User: The target is the C-terminal GreA/GreB transcription elongation factor protein from Owenweeksia hongkongensis.

Target sequence: MNKKELFENLNSILENKISILKEAFAEKREDLLSESKSTAGDKHETGRAMIQLEQEKLSSQLVQLQKQRDMLIRINPKKQCNTVQMGALVETDKGAYFISTGLGQIKHEGSLIFAIAPTSPVAQAMLGKSVNDTFEFNSTKQTIHSIA

Starting binder: MRYSEENLNAIERLLEEIMERLVEMSEEELEEAIEEVEERREEGQVFADEKAQDLFTDFRMLVHFAIKGEDPEIMRKGGKEFLKEARRVLRELR

Here is the predicted structure of the unmutated complex.
Amino acid sequence: MNKKELFENLNSILENKISILKEAFAEKREDLLSESKSTAGDKHETGRAMIQLEQEKLSSQLVQLQKQRDMLIRINPKKQCNTVQMGALVETDKGAYFISTGLGQIKHEGSLIFAIAPTSPVAQAMLGKSVNDTFEFNSTKQTIHSIA
Amino acid sequence: MRYSEENLNAIERLLEEIMERLVEMSEEELEEAIEEVEERREEGQVFADEKAQDLFTDFRMLVHFAIKGEDPEIMRKGGKEFLKEARRVLRELR
């Protein structure tokens, strides 16, 4: 498993998600301007309110994704980790985890990896542990085989 | 941000149905269940909330372990623990 390539893949995935939301936000902004120009009255004021609500939801989601990107870019993917910590790639007898942001299950080079935030419950169960240590989450016990 | 109660209730029911049958579902059924959960998340725009992301990652982990043939008794216990946390998280989003 190449941690640098995984890191670059995660960056690409996150930037794509951000780009999609930015496009959706821009589309709703154009819808709002079009609605404002062409009509006045109760019926069209309700339509503007609906567009504005969706725009606020998209903005909130965009802020959250941008926070995740900001966390991700602080990782040095070339740093060798010997304990479970931010930036560690952890392989267990049951799975592989990258302690970074909560992007979830990612397929990389045919392998499934769980990108998890250090604050997540599963990460908290393994933080600070070393190779050959065990941890338990949702009744499933795992043994750490490697940390990179 | 507040999410639709109707959407959150639909997600909660779906997660409950999947966890009740987790050890009995085929890999194909589990993959279909994942897709349905993701569709509901996108409809409700739940994917950006940090606690929701953690919860759905935990969901994917349990499904992954089930596909890999983890001990059914461990999976049943894990599913119950997951649902307890899922209900807590989804309630907080309401």
């Amino acid at each position: 498993m190449n941690k640098k390539e995984l890191f670059e893949n995660l960056n690409s995935i996150l930037e794509n998600k951000i780009s999609i939301l930015k496009e959706a936000f821009a589309e709703k902004r154009e819808d709002l301007l079009s609605e404002s120009k062409s009509t006045a009255g109760d019926k069209h004021e309700t339509g503007r309110a609906m567009i504005q609500l969706e725009q606020e939801k998209l903005s909130s989601q965009l802020v959250q994704l941008q926070k995740q990107r900001d966390m991700l870019i602080r990782i040095n993917p070339k740093k060798q980790c010997n304990t479970v910590q931010m930036g560690a790639l952890v392989e267990t007898d049951k799975g592989a985890y990258f302690i970074s942001t909560g992007l979830g299950q990612i397929k990389h080079e045919g392998s499934l990896i769980f990108a998890i935030a250090p604050t997540s419950p599963v990460a908290q169960a393994m933080l600070g542990k070393s190779v050959n240590d065990t941890f338990e989450f949702n009744s499933t016990k795992q043994t750490i085989h490697s940390i990179a | 941000m507040r999410y639709s109660e109707e959407n959150l209730n639909a997600i909660e029911r779906l997660l409950e149905e999947i966890m009740e049958r987790l050890v009995e579902m085929s890999e194909e059924e589990l993959e279909e269940a994942i897709e349905e959960v993701e569709e509901r998340r996108e409809e409700g725009q739940v994917f950006a909330d940090e606690k929701a992301q953690d919860l759905f990652t935990d969901f994917r982990m349990l499904v992954h372990f089930a596909i890999k043939g983890e001990d059914p008794e461990i999976m049943r216990k894990g599913g119950k623990e997951f649902l307890k946390e899922a209900r807590r998280v989804l309630r907080e989003l309401r």

Advisor: All structures and binding outcomes here are computational predictions, with no experimental measurements behind them.

User: The binder's loop residue Q45 hydrogen-bonds to target Q61, and its E81, in helix 4, touches target N138 and hydrogen-bonds to S139. Is Q45R+E81L predicted to raise, lower or preserve binding?

Advisor: Lower it sharply, with no reliable bound arrangement emerging. Leucine cannot make glutamate's side-chain hydrogen bonds, and arginine brings positive charge near target K57. Either could be responsible.

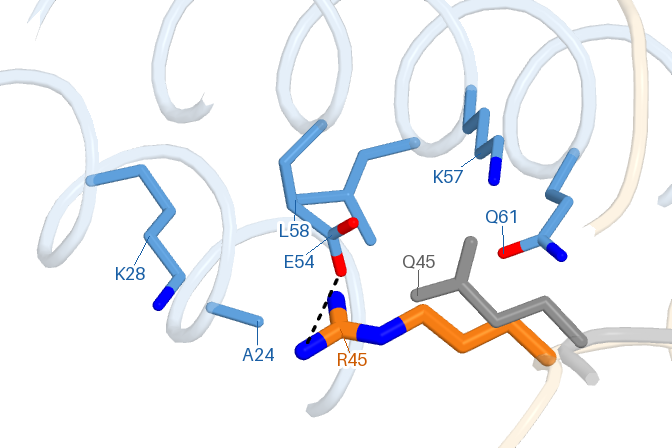
Q45R near target E54, K57, L58 and Q61, with the old side chain gray, the new one orange and target residues blue. These views use one predicted model apiece and draw its polar contacts as dashes; the description keeps to bonds found in a majority of the models.

User: Binder F65, in helix 3, rests against target K94 and T140. Would the F65W variant be expected to outcompete the parent sequence?

Advisor: Plausibly not; they look evenly matched. Tryptophan keeps K94 but loses T140, while binder A48 and H64 pick up target L65 and L112. A larger ring seems tolerated, but the parent stays.

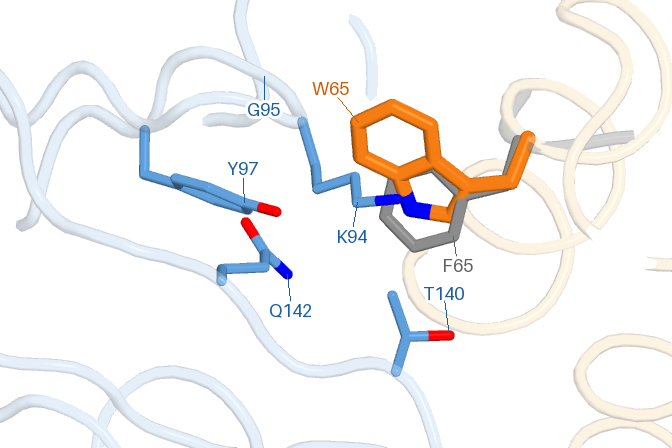
F65W beside target K94, Y97 and T140.

User: Binder M1 lies against target K57, and G78, in helix 4, grazes target N138 and S139. Would M1Y+G78R make predicted binding worse or better?

Advisor: Much worse. Tyrosine hardly reaches K57. Arginine hydrogen-bonds to target T140 and the N138 backbone, but binder E81 loses its N138 contact and its bond to the S139 backbone. Arginine may displace helix 4, though neither mutation is isolated.

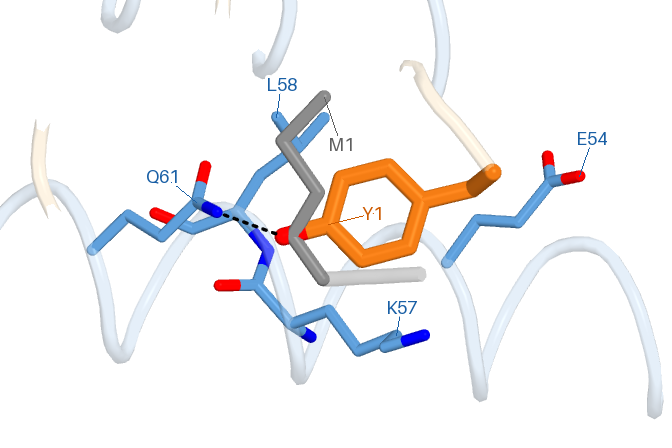
M1Y near target E54, K57 and Q61, with the old binder laid onto the new pose.

User: Binder F82, also in helix 4, only brushes target N138. How does F82W stack up against the parent sequence in the predictions?

Advisor: Behind it. Tryptophan gets no better hold on N138, and binder Q45 and A48 lose contacts with target Q61. The extra bulk may shift how the binder sits.

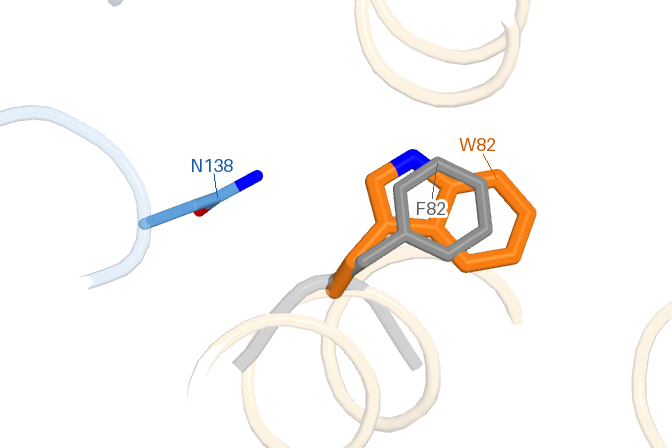
F82W beside target N138.

User: The binder's loop residue E70 forms a salt bridge with target K94. Is modelled binding worse or better with E70Q+F82Q?

Advisor: Far worse. Q82 gains a hydrogen bond to target N138, but neutral Q70 loses the salt bridge. Losing that charge pair could explain it, as could removing a hydrophobic ring that may support the binder's fold.

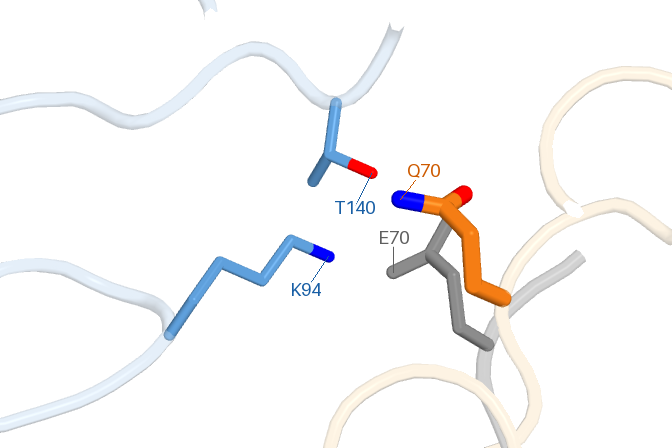
E70Q near target K94 and T140.

User: Back to binder Q45 and its hydrogen bonds with target Q61. Does Q45L raise, lower or preserve predicted binding?

Advisor: It preserves it. Leucine keeps a backbone hydrogen bond to Q61 and settles against target K57 and L58. Nonpolar contact apparently makes up for the lost amide, without displacing the parent sequence.

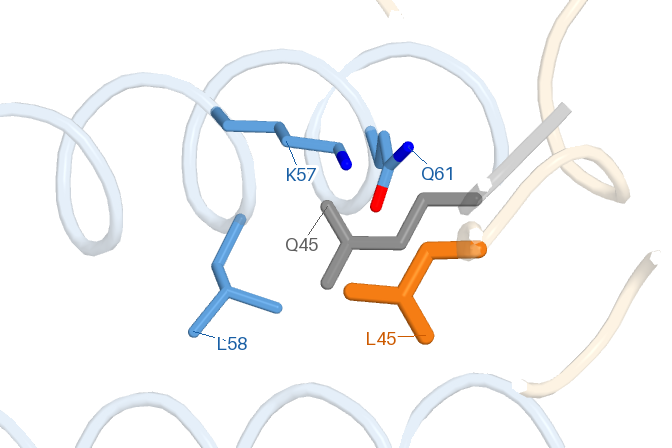
Q45L with target K57, L58 and Q61.

User: Binder L62, in helix 3, makes only glancing contact with target N138. Would L62Y be predicted to outcompete the parent?

Advisor: No, plausibly it would lose. Tyrosine sits more firmly against N138, but binder E50 loses its hydrogen bond to target T119. Added bulk here may tilt the helix.

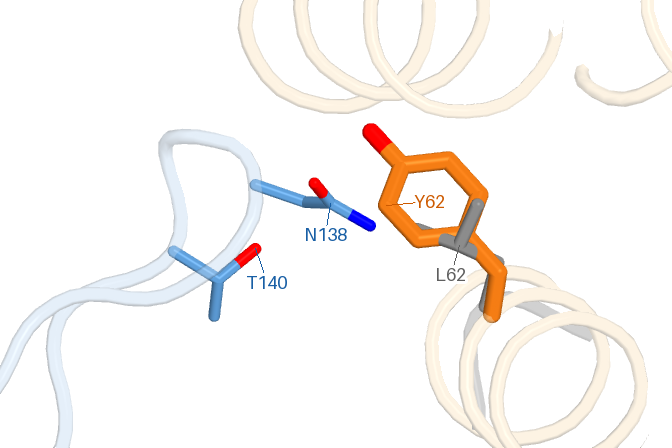
L62Y near target N138 and T140.

User: Binder Q53, in helix 3, hydrogen-bonds to target Q68, while E70 pairs with target K94. Would Q53W+E70R make the binder worse or better in the model?

Advisor: Much worse, and no dependable pose is found. Tryptophan may crowd a polar site, and arginine turns attraction to K94 into likely repulsion. Their shares cannot be separated.

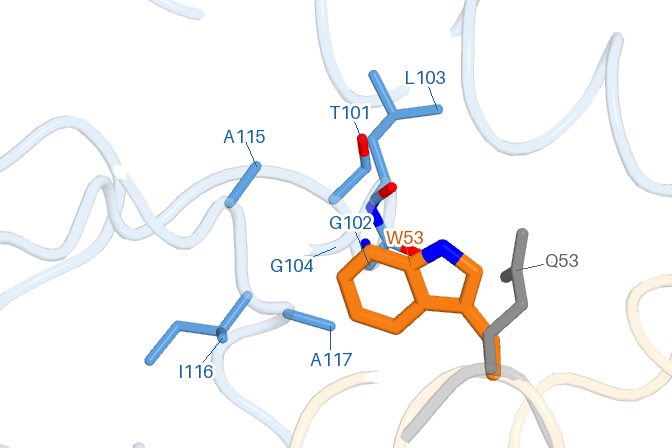
Q53W near target G102, G104 and A115, with the variant laid onto the earlier design's pose.

User: Binder G78 just skims target N138 and S139. How does G78Q compare with the parent on predicted binding?

Advisor: Far behind it. Glutamine reaches N138, but binder Q45, E50 and D54 lose contacts with target Q61, T119 and S120, respectively. Glycine probably allows a close approach that a long side chain prevents.

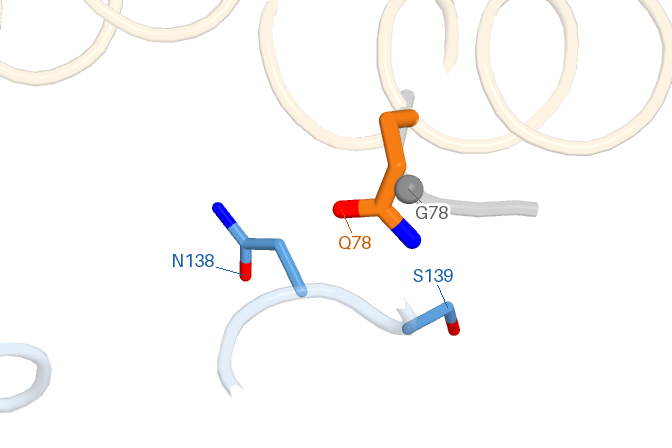
G78Q beside target N138 and S139.

User: Binder E81 hydrogen-bonds to both the side chain and backbone of target S139. Is expected binding worse or better with E81F?

Advisor: Far worse, with no convincing placement on the target. A phenyl ring cannot replace the carboxylate's hydrogen bonds and seems ill-suited to this polar loop.

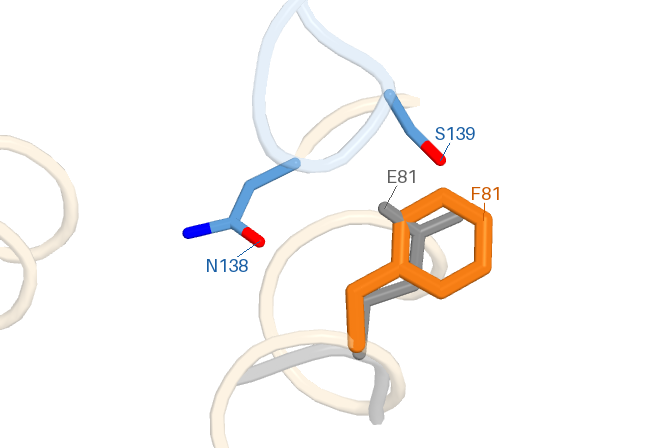
E81F near target N138 and S139, with the variant laid onto the earlier design's pose.

User: At that same contact with target N138 and S139, does E81P raise, lower or preserve computed binding?

Advisor: It lowers it greatly. Proline scarcely meets N138, the S139 bonds disappear, and binder E50 lets go of target T119. Proline may also distort helix 4, but the loss common to leucine, phenylalanine and proline is the hydrogen-bonding side chain.

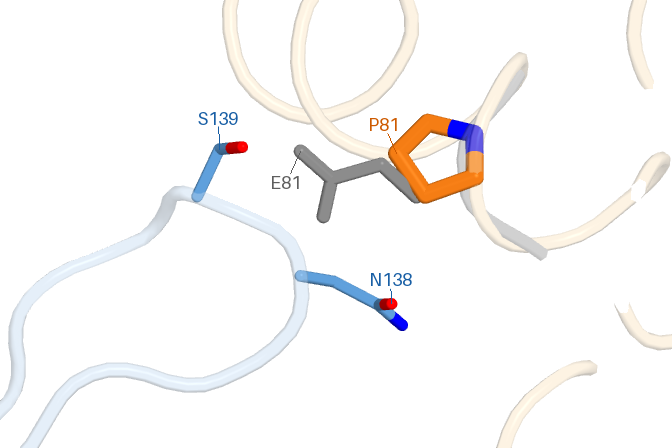
E81P beside target N138 and S139.

User: Would G78L, replacing the binder glycine that grazes target N138 and S139, be expected to outcompete the parent?

Advisor: No, plausibly it would lose badly, and its bound position is unresolved. Variants with charged, polar and now nonpolar residues here all fall far behind, suggesting a shortage of room.

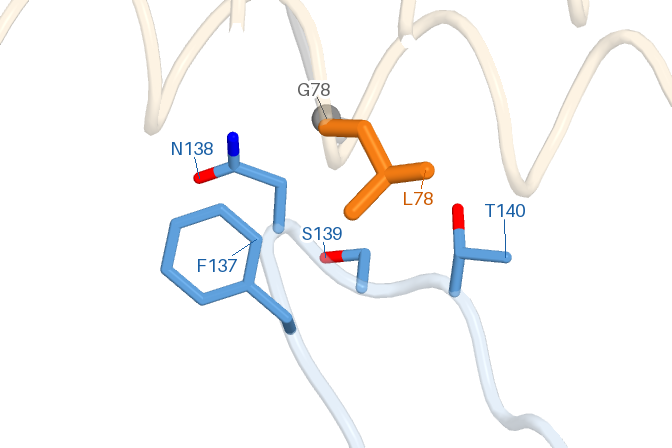
G78L near target F137, N138, S139 and T140, with the variant laid onto the earlier design's pose.

User: Binder R60, in helix 3, touches and hydrogen-bonds to target Q105, and F65 meets target K94 and T140. Would R60Q+F65W make predicted binding worse or better?

Advisor: Better, so this becomes the parent sequence. Q60 hydrogen-bonds to the Q105 backbone, and W65 rests on T140. Binder F47, M61 and H64 gain target L21, F137 and L112, respectively. The shorter glutamine may let helix 3 seat more snugly. F65W alone is neutral, so the gain could come from R60Q or from the combination.

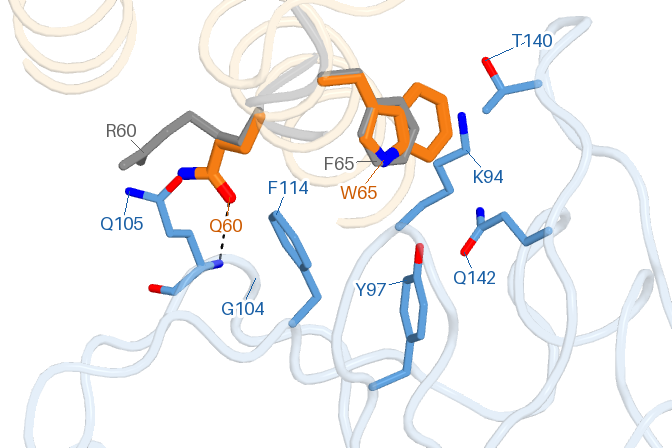
R60Q+F65W with target K94, Y97, Q105 and T140.

User: In helix 3, binder M61 now nestles among target Y97, F114, V122 and F137, and H64 contacts target L112 and F114. How does M61I+H64F stack up in the predictions?

Advisor: Behind the parent. Phenylalanine keeps histidine's partners, but isoleucine loses F137, even as binder W65 picks it up. The hydrophobic patch may be less well filled, though either mutation could contribute.

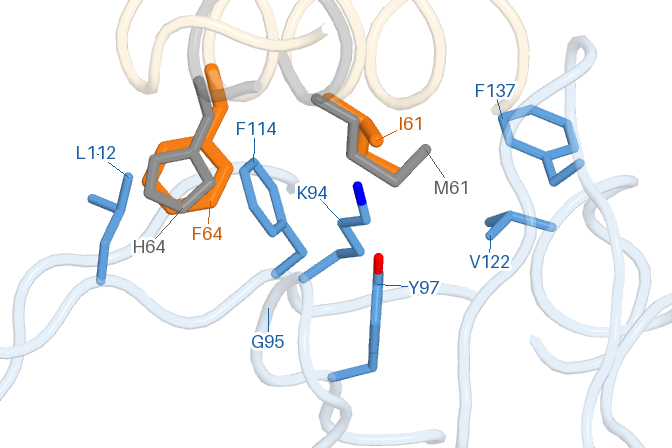
M61I+H64F among target Y97, L112, F114, V122 and F137.

User: Is modelled binding worse or better with M61I alone, at that same hydrophobic patch?

Advisor: Worse. Isoleucine keeps target F114 and V122 but loses Y97 and F137, and binder D54 leaves target P121. Methionine's long, flexible chain probably reaches corners that a shorter, branched one cannot.

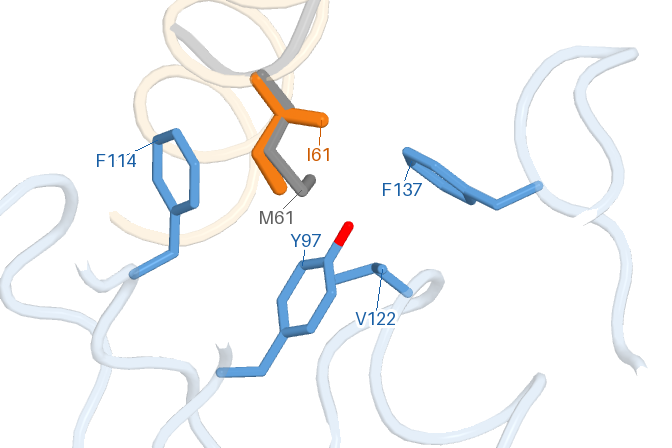
M61I among target Y97, F114, V122 and F137.

User: The binder's loop residue A48 touches target Q61, and binder Q60 bonds to the target's Q105 backbone. Is A48D+Q60R predicted to raise, lower or preserve binding?

Advisor: Preserve it, so the parent stays. Aspartate still touches Q61, while arginine contacts Q105 without the hydrogen bond. Contacts with target L21, G102 and F137 also go, and binder Q45 gains target K57. These changes don't explain the tie, which cautions against calling Q60 essential.

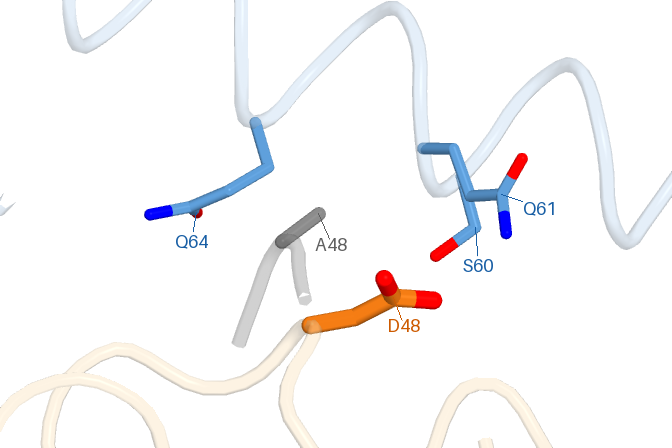
A48D near target S60, Q61 and Q64.

User: Binder W65 leans on target T140, and E70 still pairs with target K94. Would W65Y+E70R be expected to outcompete the parent?

Advisor: No, plausibly it would lose. Tyrosine keeps T140 and hydrogen-bonds to target Y97 and Q142, but arginine places a positive charge beside K94. Repulsion may outweigh the new bonds, although neither mutation is tested alone.

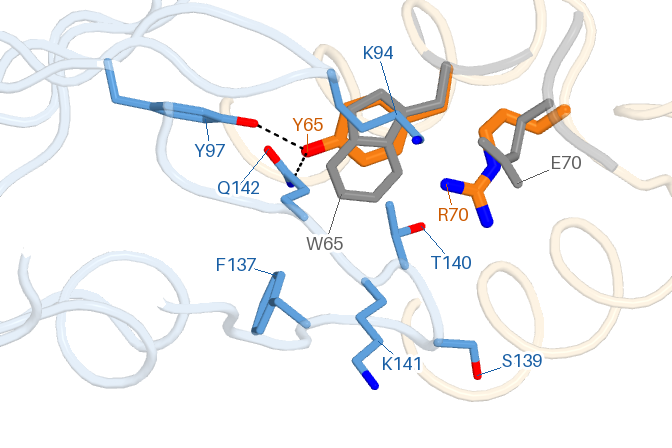
W65Y+E70R near target K94, Y97, T140 and Q142.

User: Binder G44, in helix 2, has no lasting contact with the target. Would G44A make predicted binding worse or better?

Advisor: Better, and it is carried forward. Alanine makes no steady contact either, but neighboring Q45 gains a hydrogen bond to target E54 and contact with K57. Alanine favors helices more than glycine does, so it may steady the end of helix 2 and position the following loop.

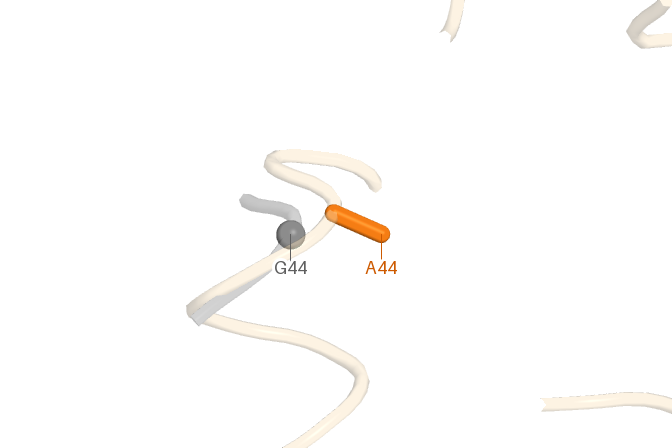
G44A, with no target residue close enough to be drawn.

User: Which design comes out best overall, and what does this target want from a binder?

Advisor: The best is G44A+R60Q+F65W, which has a confidently modelled interface and is predicted to bind better than the starting design.

Final binder: MRYSEENLNAIERLLEEIMERLVEMSEEELEEAIEEVEERREEAQVFADEKAQDLFTDFQMLVHWAIKGEDPEIMRKGGKEFLKEARRVLRELR

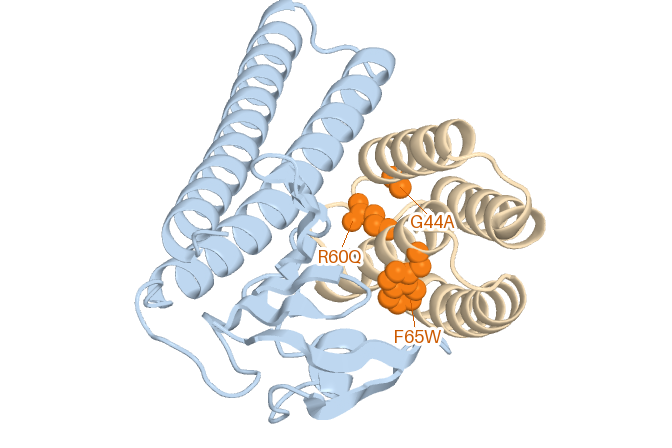
The whole final complex, with the target pale blue, the binder pale orange and side chains that differ from the start as orange spheres.

The predictions favor an interface built around binder helix 3. Its M61 offers a long, flexible hydrophobic chain to target Y97, F114, V122 and F137, with H64 alongside at target L112 and F114. An aromatic residue at binder position 65 covers target T140. Binder E50, Q53 and Q60 supply hydrogen bonds to target T119, Q68 and Q105, though arginine at 60 is tolerated alongside A48D.

At the edges, they favor glutamate at binder 81 for target S139, and glycine at 78 for a close approach to that loop. A negative charge at binder 70 suits target K94, although the evidence comes only from paired mutations. Binder position 45 accepts glutamine or leucine, and alanine is preferred at 44.

They disfavor isoleucine at binder 61, larger rings at 62 and 82, bulk at 78, nonpolar replacements at 81 and variants that break the salt bridge to target K94. A new local contact often comes with losses elsewhere, so each mutation is best judged across the whole interface.